The target was a cupin domain-containing protein from Mesoaciditogaceae, possibly a single domain of a longer chain. Its site combined a largely hydrophobic patch on strands and loops, an adjoining loop rich in ring-shaped side chains, and the C-terminal end.

Target sequence: MSEVGSHENVIPEIIDDGKVARGVEKRVLIGPKNDAPNYIMRHFRIFSGGFTPDHSHPWEHEVYILKGSGTLKTSEGKKAFKAGDYVFVKPDEKHQFINDSKEALEFICVIPKYGQ

Starting nanobody: QVQLQESGGGLVQAGGSLTLSCAVSGLISSILIMGWFRQAPGKEREFVAAIFVGVGATYYTDSVKGRFTISRDNAKNTVFLQMNSLKPEDTAVYYCAAQRPSGFPVLDYPEQYNYWGQGTQVTVSS

Here is the predicted structure of the unmutated complex.
Amino acid sequence: MSEVGSHENVIPEIIDDGKVARGVEKRVLIGPKNDAPNYIMRHFRIFSGGFTPDHSHPWEHEVYILKGSGTLKTSEGKKAFKAGDYVFVKPDEKHQFINDSKEALEFICVIPKYGQ
Amino acid sequence: QVQLQESGGGLVQAGGSLTLSCAVSGLISSILIMGWFRQAPGKEREFVAAIFVGVGATYYTDSVKGRFTISRDNAKNTVFLQMNSLKPEDTAVYYCAAQRPSGFPVLDYPEQYNYWGQGTQVTVSS
Repeated sequence: MSEVGSHENVIPEIIDDGKVARGVEKRVLIGPKNDAPNYIMRHFRIFSGGFTPDHSHPWEHEVYILKGSGTLKTSEGKKAFKAGDYVFVKPDEKHQFINDSKEALEFICVIPKYGQ
Repeated sequence: QVQLQESGGGLVQAGGSLTLSCAVSGLISSILIMGWFRQAPGKEREFVAAIFVGVGATYYTDSVKGRFTISRDNAKNTVFLQMNSLKPEDTAVYYCAAQRPSGFPVLDYPEQYNYWGQGTQVTVSS
């Protein structure tokens, strides 16, 4: 059965330990609760000065930036991004999303089902 | 809840081998990563190895690469740590741990693991 929902009605997981990640709200919009067969769609909000872990895993990220700006840190260096940009992270590529701006950063991130 | 039970620890001579097992029960479908950690007396718990249960990719700390192998038996919900070429420095209590999909997949931070076994002692004599 088709669904239409608002991310505002999805309770976020708050990830803010200050070491591994800071200032992160993670919302699984489409995933196991929807019986999604292939892909998991997540919404992230990262507050000013916030960051995701500097880590790697065996699946890719497909990312579209909704609001704000930030930096993608990889082993090859840093790449700035802003609203309207897309970001691709390859499987096993070490990466970190950093909100080094003064505004909230929001993006959609899609991963394979086996990453959730 | 998920429950983890280690077995297979013991005393072994340097250069020897030992296989640790971790039986997994409970809500197994909620597990993204299985890991092994170890803690020597007076030291912090350190990462040894991890496996992503869906795709089977494996990761190791540098000091055990080429000597230890993590694997799992899907049918029995059991994770193994094969330890070869053991050294006195490998002496520790070994813990099985599991990480749910919540949060981020971070392999080497114990704080990211939701479930822990009680540990099994491995002693390597010279």

The effects below come from modelled structures and computed outcomes, so real binding may differ. Numbering runs sequentially along each chain rather than following an antibody scheme.

At the start, the binder's CDR3 placed Phe104 among target Ile15, Ala21, Val24, Phe44, Thr52, Pro53 and His55. CDR2 covered the target's His57, Pro58 and Trp59, and CDR1 reached target Trp59 and Gly115. Every mutation was in the binder and was made on the running best, initially this starting sequence.

The pair p.Pro101Glu/p.Phe104Trp probably impaired binding severely. In CDR3, Pro101 had rested against target Gln116 while Phe104 filled the hydrophobic patch. The variant could not be placed reliably, so its new contacts were unknown. A larger ring may have crowded the patch, or losing proline may have loosened the loop.

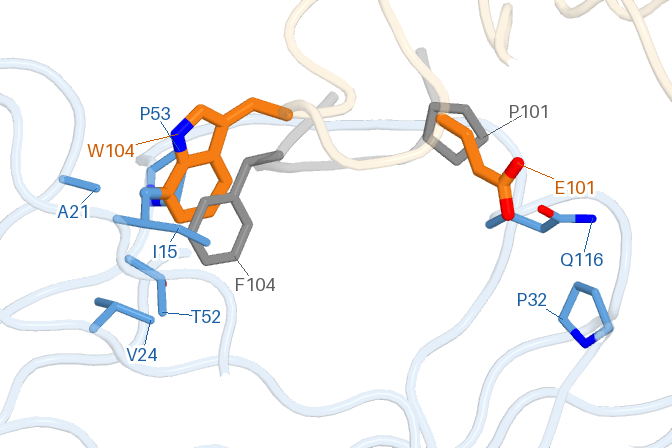
Binder p.Pro101Glu/p.Phe104Trp near target Ile15, Val24, Pro53 and Gln116, with old side chains gray, new ones orange and target residues blue. The close-ups each come from a single predicted structure, whose polar contacts are dashed; the description keeps to bonds found in a majority of the models.

With p.Tyr59Ile/p.Tyr109Ile, the running best was predicted to remain by far the better binder. Tyr59 in CDR2 had hydrogen-bonded to target Asp92, and Tyr109 in CDR3 had leaned on target Val20. No dependable binding mode emerged. Isoleucine cannot form that side-chain hydrogen bond, although either mutation could have been responsible.

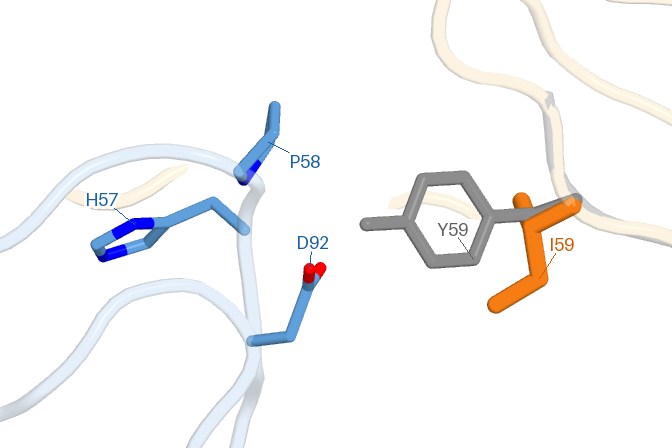
Binder p.Tyr59Ile, overlaid on the earlier pose, beside target His57, Pro58 and Asp92.

Carrying p.Ser102Gly/p.Val106Ile, the modelled complex appeared less stable than the running best. In CDR3, Ser102 had only grazed target Glu13 and Lys26, while Val106 sat against target Pro53. The variant's position was uncertain, leaving both extra flexibility from glycine and extra bulk from isoleucine as possible causes.

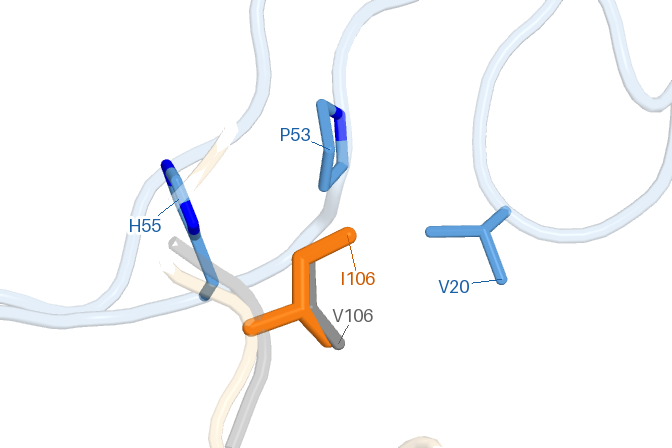
Binder p.Val106Ile beside target Val20, Pro53 and His55.

The p.Phe52Leu change seemed to hurt predicted binding badly. Phe52 in CDR2 had lain against target His57, Pro58 and Trp59, and with leucine the model found no convincing arrangement. Since this mutation came alone and kept the position hydrophobic, the target's rings probably needed a flat aromatic face opposite them.

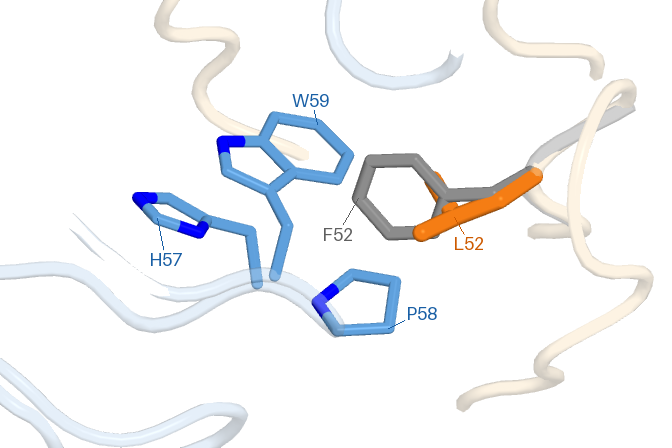
Binder p.Phe52Leu, overlaid on the earlier pose, facing target His57, Pro58 and Trp59.

For p.Gly54Lys, predicted affinity was higher than that of the running best. Gly54 in CDR2 had made no lasting contact. Lysine lay along target Tyr114 and hydrogen-bonded to the backbone of target Gln116. Its long hydrocarbon stem and terminal amine plausibly suited an aromatic neighbour with a backbone acceptor just beyond. This design became the running best.

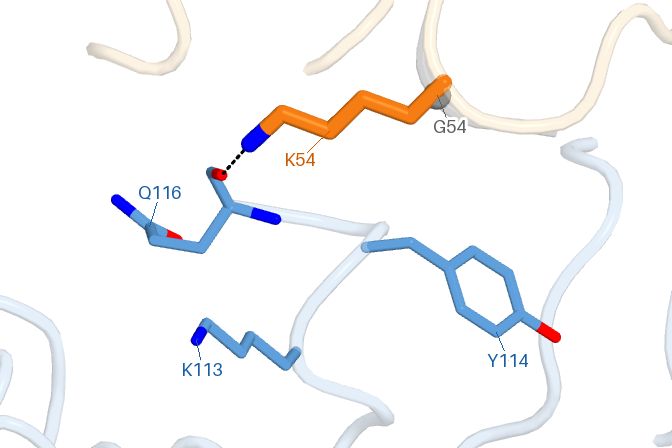
Binder p.Gly54Lys beside target Lys113, Tyr114 and Gln116.

In the p.Leu32Tyr/p.Phe104Met variant, the interface was computed to bind worse. Tyr32 in CDR1 kept leucine's contact with target Trp59 and hydrogen-bonded to the backbone of target Tyr114 and Gly115. Met104 retained target Ile15, Phe44 and Pro53 and reached Lys26, but lost Ala21, Val24, Thr52 and His55.

Elsewhere, binder Gly103 traded its backbone hydrogen bonds with target Glu13 and Lys26 for one with Arg42, and binder Lys54 lost its bond to target Gln116. New contacts from binder Tyr59 to target His57 and binder Ser102 to target Lys26 evidently did not compensate. Poorer filling of the patch was a plausible cause, though neither mutation was isolated.

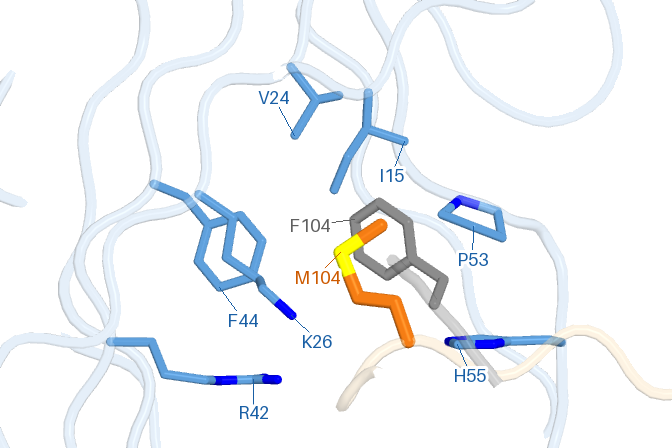
Binder p.Phe104Met among target Ile15, Val24, Lys26, Arg42, Phe44, Pro53 and His55.

The combination p.Pro101Lys/p.Glu111Trp probably weakened binding a great deal. It replaced the proline touching target Gln116 and removed a salt bridge between CDR3 Glu111 and target Lys19. The model could not settle on a complex, and the loss of either loop rigidity or charge pairing could account for that.

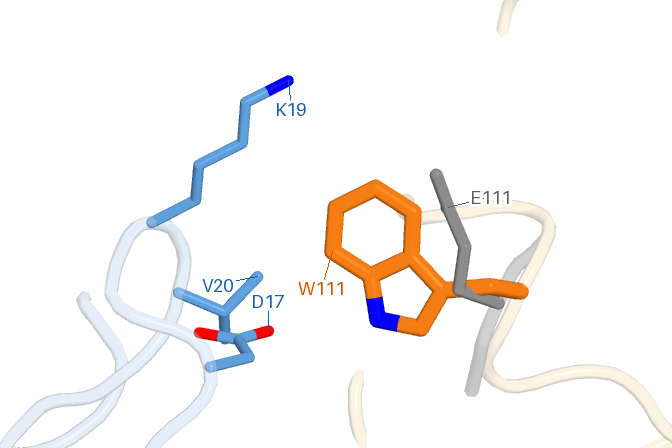
Binder p.Glu111Trp near target Asp17, Lys19 and Val20.

Against p.Leu32Asn/p.Val106Ile, the running best was expected to stay far ahead. Leu32 had nestled against target Trp59 and Gly115, and Val106 against target Pro53. No trustworthy pose resulted. Polar asparagine may have been a poor partner for the tryptophan, but Ile106 had now appeared in both this design and an earlier weaker one, so it remained suspect too.

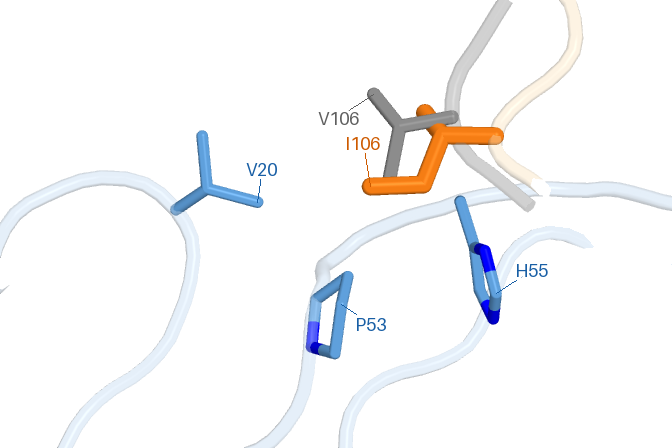
Binder p.Val106Ile with target Val20, Pro53 and His55.

With p.Phe52Leu/p.Gly103Ser, the predicted complex looked much less stable, and its geometry was unresolved. The aromatic ring facing target His57, Pro58 and Trp59 was gone again, and a side chain was added where the Gly103 backbone had bonded to target Glu13 and Lys26. Leu52 had already been very damaging alone, so this said little about serine.

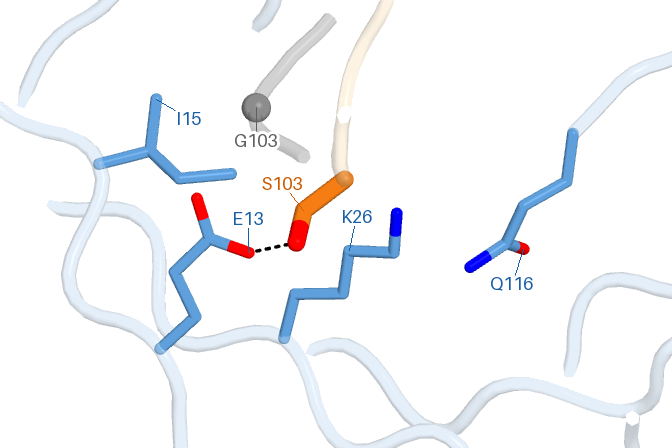
Binder p.Gly103Ser near target Glu13, Ile15, Lys26 and Gln116.

The p.Ser102Asp/p.Gly103Asp change seemed to do serious harm to predicted binding. Ser102 had merely brushed target Glu13, whereas Gly103 had made the backbone bonds to target Glu13 and Lys26. The variant had no reliable placement. A side chain at 103 may have obstructed that close approach or disfavored a turn that glycine adopts easily.

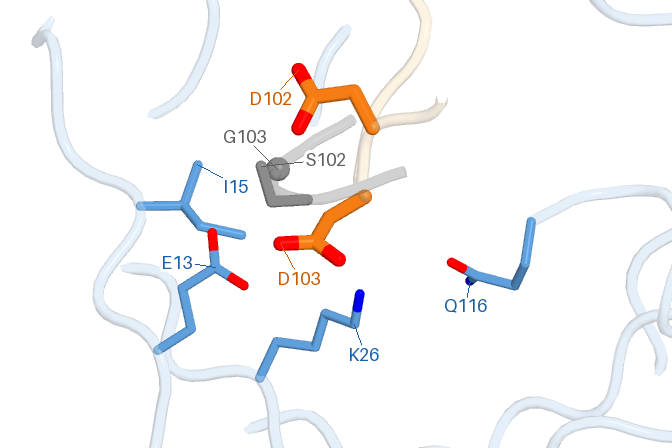
Binder p.Ser102Asp/p.Gly103Asp near target Glu13, Ile15, Lys26 and Gln116.

Variant p.Phe52Met/p.Pro101Asn had a far lower predicted affinity than the running best. It gave up the ring against target His57, Pro58 and Trp59 along with the proline against target Gln116, and no credible pose remained. Flexible methionine may have been a poor substitute for an aromatic face, but its effect could not be separated from that of Asn101.

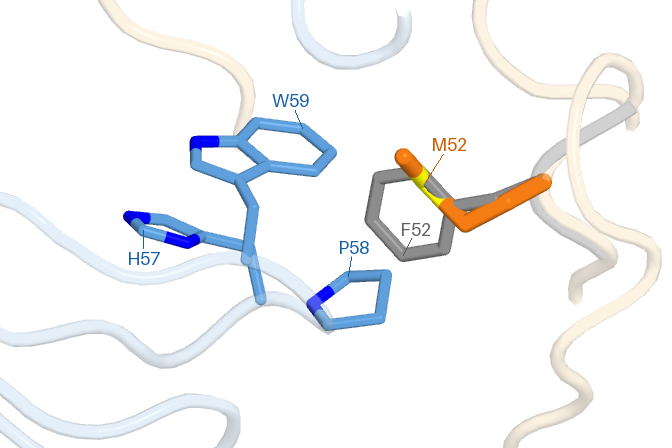
Binder p.Phe52Met, overlaid on the earlier pose, opposite target His57, Pro58 and Trp59.

For p.Phe52Tyr/p.Phe104Glu, the modelled interface bound much worse. Tyr52 preserved the contacts with target His57, Pro58 and Trp59. Glu104 formed salt bridges with target Lys26 and Arg42 and still met Phe44 and Pro53, but abandoned Ile15, Ala21, Val24, Thr52 and His55. Binder Pro105 also lost touch with target His57. The likeliest reading was that salt bridges could not repay the loss of hydrophobic coverage.

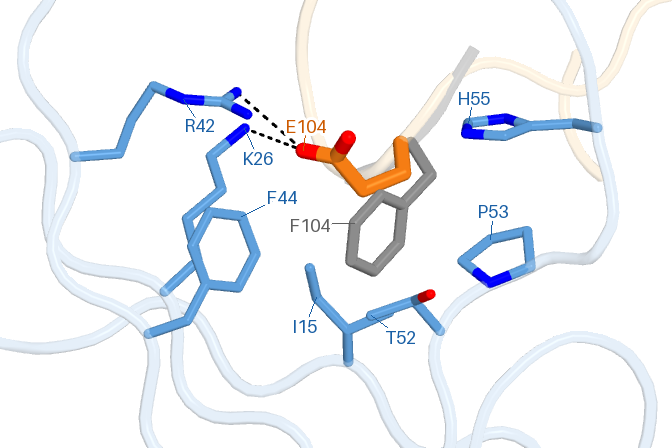
Binder p.Phe104Glu among target Ile15, Lys26, Arg42, Phe44, Thr52, Pro53 and His55.

The mutations p.Lys54Ile/p.Tyr109Trp probably cost a large share of the binding. Lys54 had engaged target Tyr114 and Gln116, and Tyr109 had rested on target Lys19 and Val20. The variant could not be positioned with confidence. Isoleucine lacked the amine for the bond to Gln116, and tryptophan may have been too bulky for its spot.

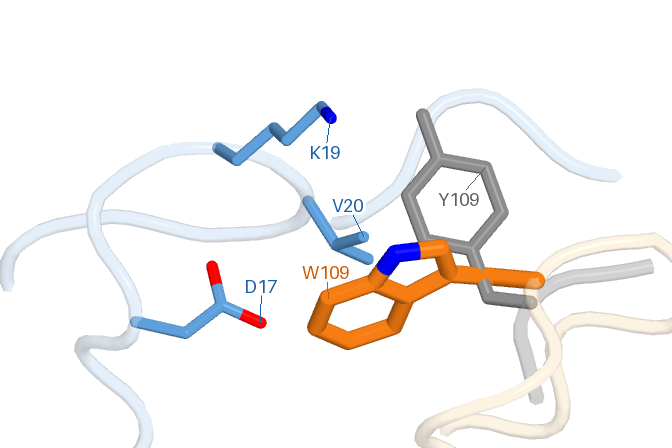
Binder p.Tyr109Trp beside target Asp17, Lys19 and Val20.

With p.Gln112His, the running best was predicted to remain the better binder. Gln112 in CDR3, hydrogen-bonded to target Asp17 in the starting design, by now only skimmed Asp17 and Val20. Histidine made firmer contact with target Val20, so the contacts did not explain the decline.

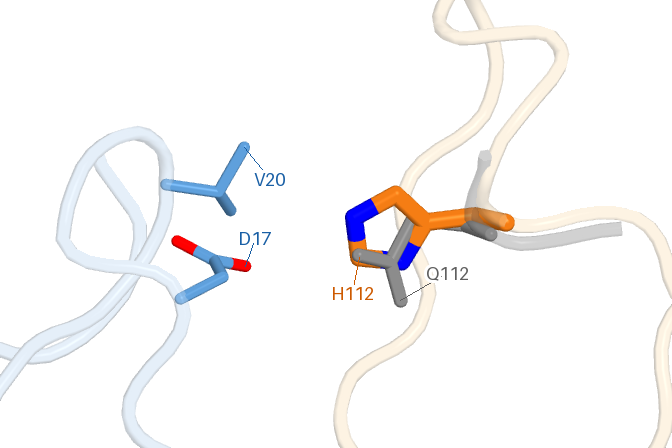
Binder p.Gln112His near target Asp17 and Val20.

Carrying p.Ser102Asp/p.Leu107Arg, the modelled complex appeared more stable than the running best. Asp102, like serine, hardly reached target Glu13. Leu107 in CDR3 had lacked a consistent partner, whereas arginine hydrogen-bonded to both the backbone and side chain of target Ser56. Binder Tyr59 also settled against target Pro58 and Asp92.

Arginine's reach and hydrogen-bond donors offered the most visible explanation, although it was not tested alone. Asp102 was evidently tolerable here, which cast suspicion on Asp103 in the earlier double-aspartate design. Both mutations joined Lys54 in the running best.

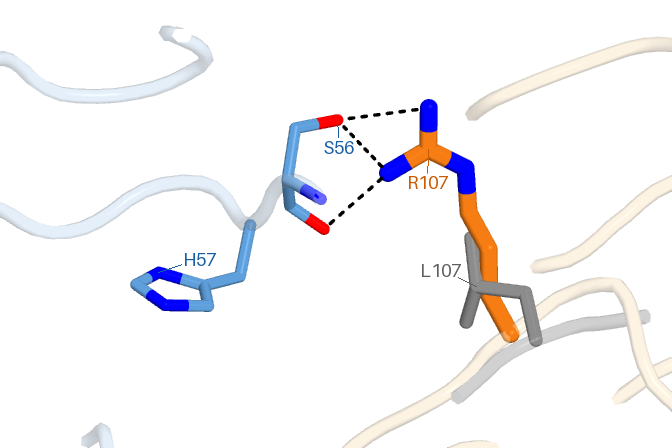
Binder p.Leu107Arg beside target Ser56 and His57.

The p.Phe52Ser change seemed to damage predicted binding heavily. Replacing the ring against target His57, Pro58 and Trp59 with a small polar group left no well-defined complex. Together with the leucine result, this suggested that the position needed a broad aromatic surface.

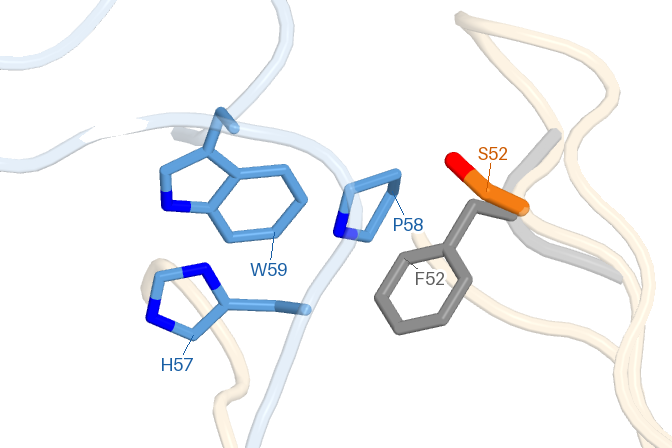
Binder p.Phe52Ser, overlaid on the earlier pose, facing target His57, Pro58 and Trp59.

For p.Pro105Trp, computed affinity was far lower than that of the running best. At this CDR3 position, tryptophan kept proline's backbone hydrogen bond to target His55 and its contacts with His55, His57 and Trp59. The losses came elsewhere: binder Tyr59 left target Pro58, binder Gly103 lost its bond to target Lys26, and binder Phe104 left target Val24. The bulkier, less constrained residue probably shifted the surrounding interface.

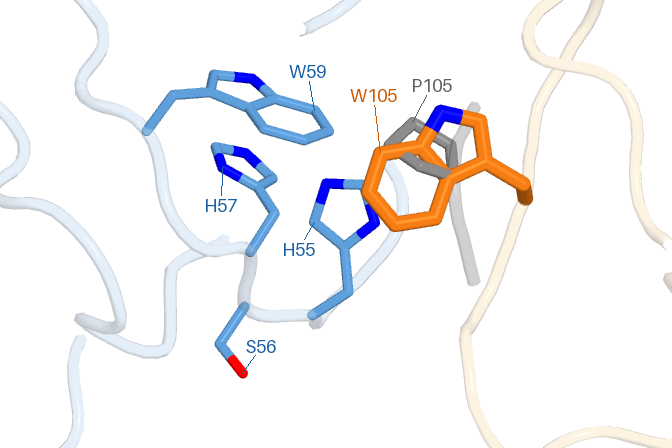
Binder p.Pro105Trp among target His55, Ser56, His57 and Trp59.

In the p.Phe52Tyr/p.Tyr109His variant, the interface was predicted to bind better. Tyr52 retained the contacts with target His57, Pro58 and Trp59, consistent with a need for an aromatic ring. His109 stayed against target Val20 but gave up tyrosine's hydrogen bond and packing with Lys19. Binder Leu32 lost target Trp59, and binder Phe104 and Pro105 no longer packed against target His55.

These contacts did not account for the gain, and neither mutation could be credited alone. The result did point to Glu104 as the problem in the earlier Tyr52 design. Both mutations were kept.

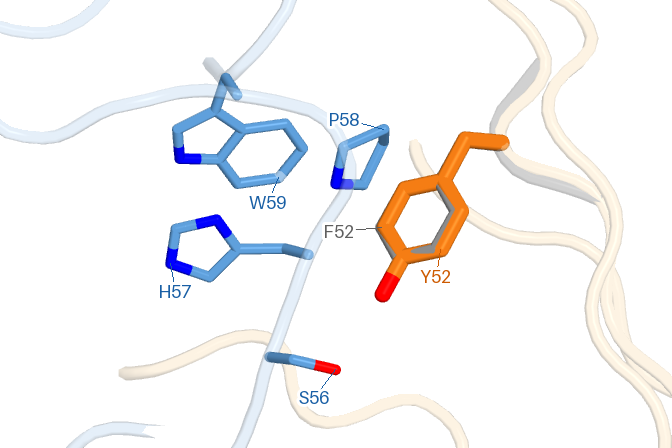
Binder p.Phe52Tyr against target Ser56, His57, Pro58 and Trp59.

That design was the overall best, carrying p.Phe52Tyr/p.Gly54Lys/p.Ser102Asp/p.Leu107Arg/p.Tyr109His. It was predicted to bind far better than the starting nanobody, with a confidently modelled interface.

Final sequence: QVQLQESGGGLVQAGGSLTLSCAVSGLISSILIMGWFRQAPGKEREFVAAIYVKVGATYYTDSVKGRFTISRDNAKNTVFLQMNSLKPEDTAVYYCAAQRPDGFPVRDHPEQYNYWGQGTQVTVSS

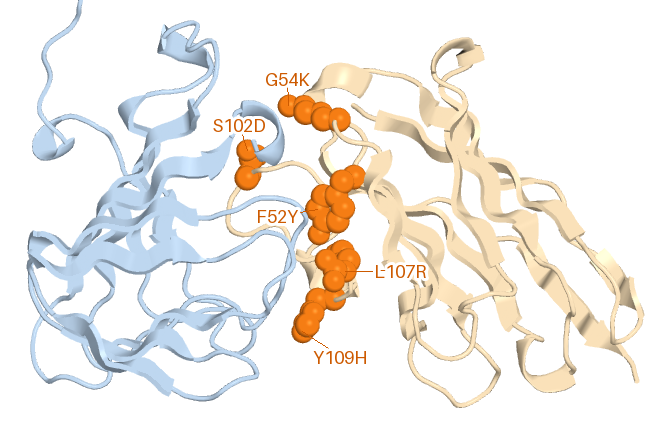
The whole final complex, with the target pale blue, the binder pale orange and side chains that differ from the start as orange spheres.

Overall, the predictions favored an aromatic ring, phenylalanine or tyrosine, at binder position 52 against target His57, Pro58 and Trp59, and phenylalanine at 104 in the patch around target Ile15, Val24, Phe44 and Pro53. They favored keeping Gly103 and Pro105 on either side, with backbone hydrogen bonds to target Glu13, Lys26 and His55. Around that core, the better designs used long hydrogen-bond donors at previously idle positions: Lys54 toward target Tyr114 and Gln116, and Arg107 toward target Ser56. Binder Asp102 and His109 were accommodated, and Gln112 was preferred to histidine.

The predictions argued against non-aromatic residues at 52 and tryptophan at 105. On weaker evidence from paired mutations, they also discouraged tryptophan, methionine or glutamate at 104, any side chain at 103, and replacing binder Leu32, Tyr59, Pro101, Val106 or Glu111. New hydrogen bonds and salt bridges looked worthwhile only when the aromatic core stayed in place.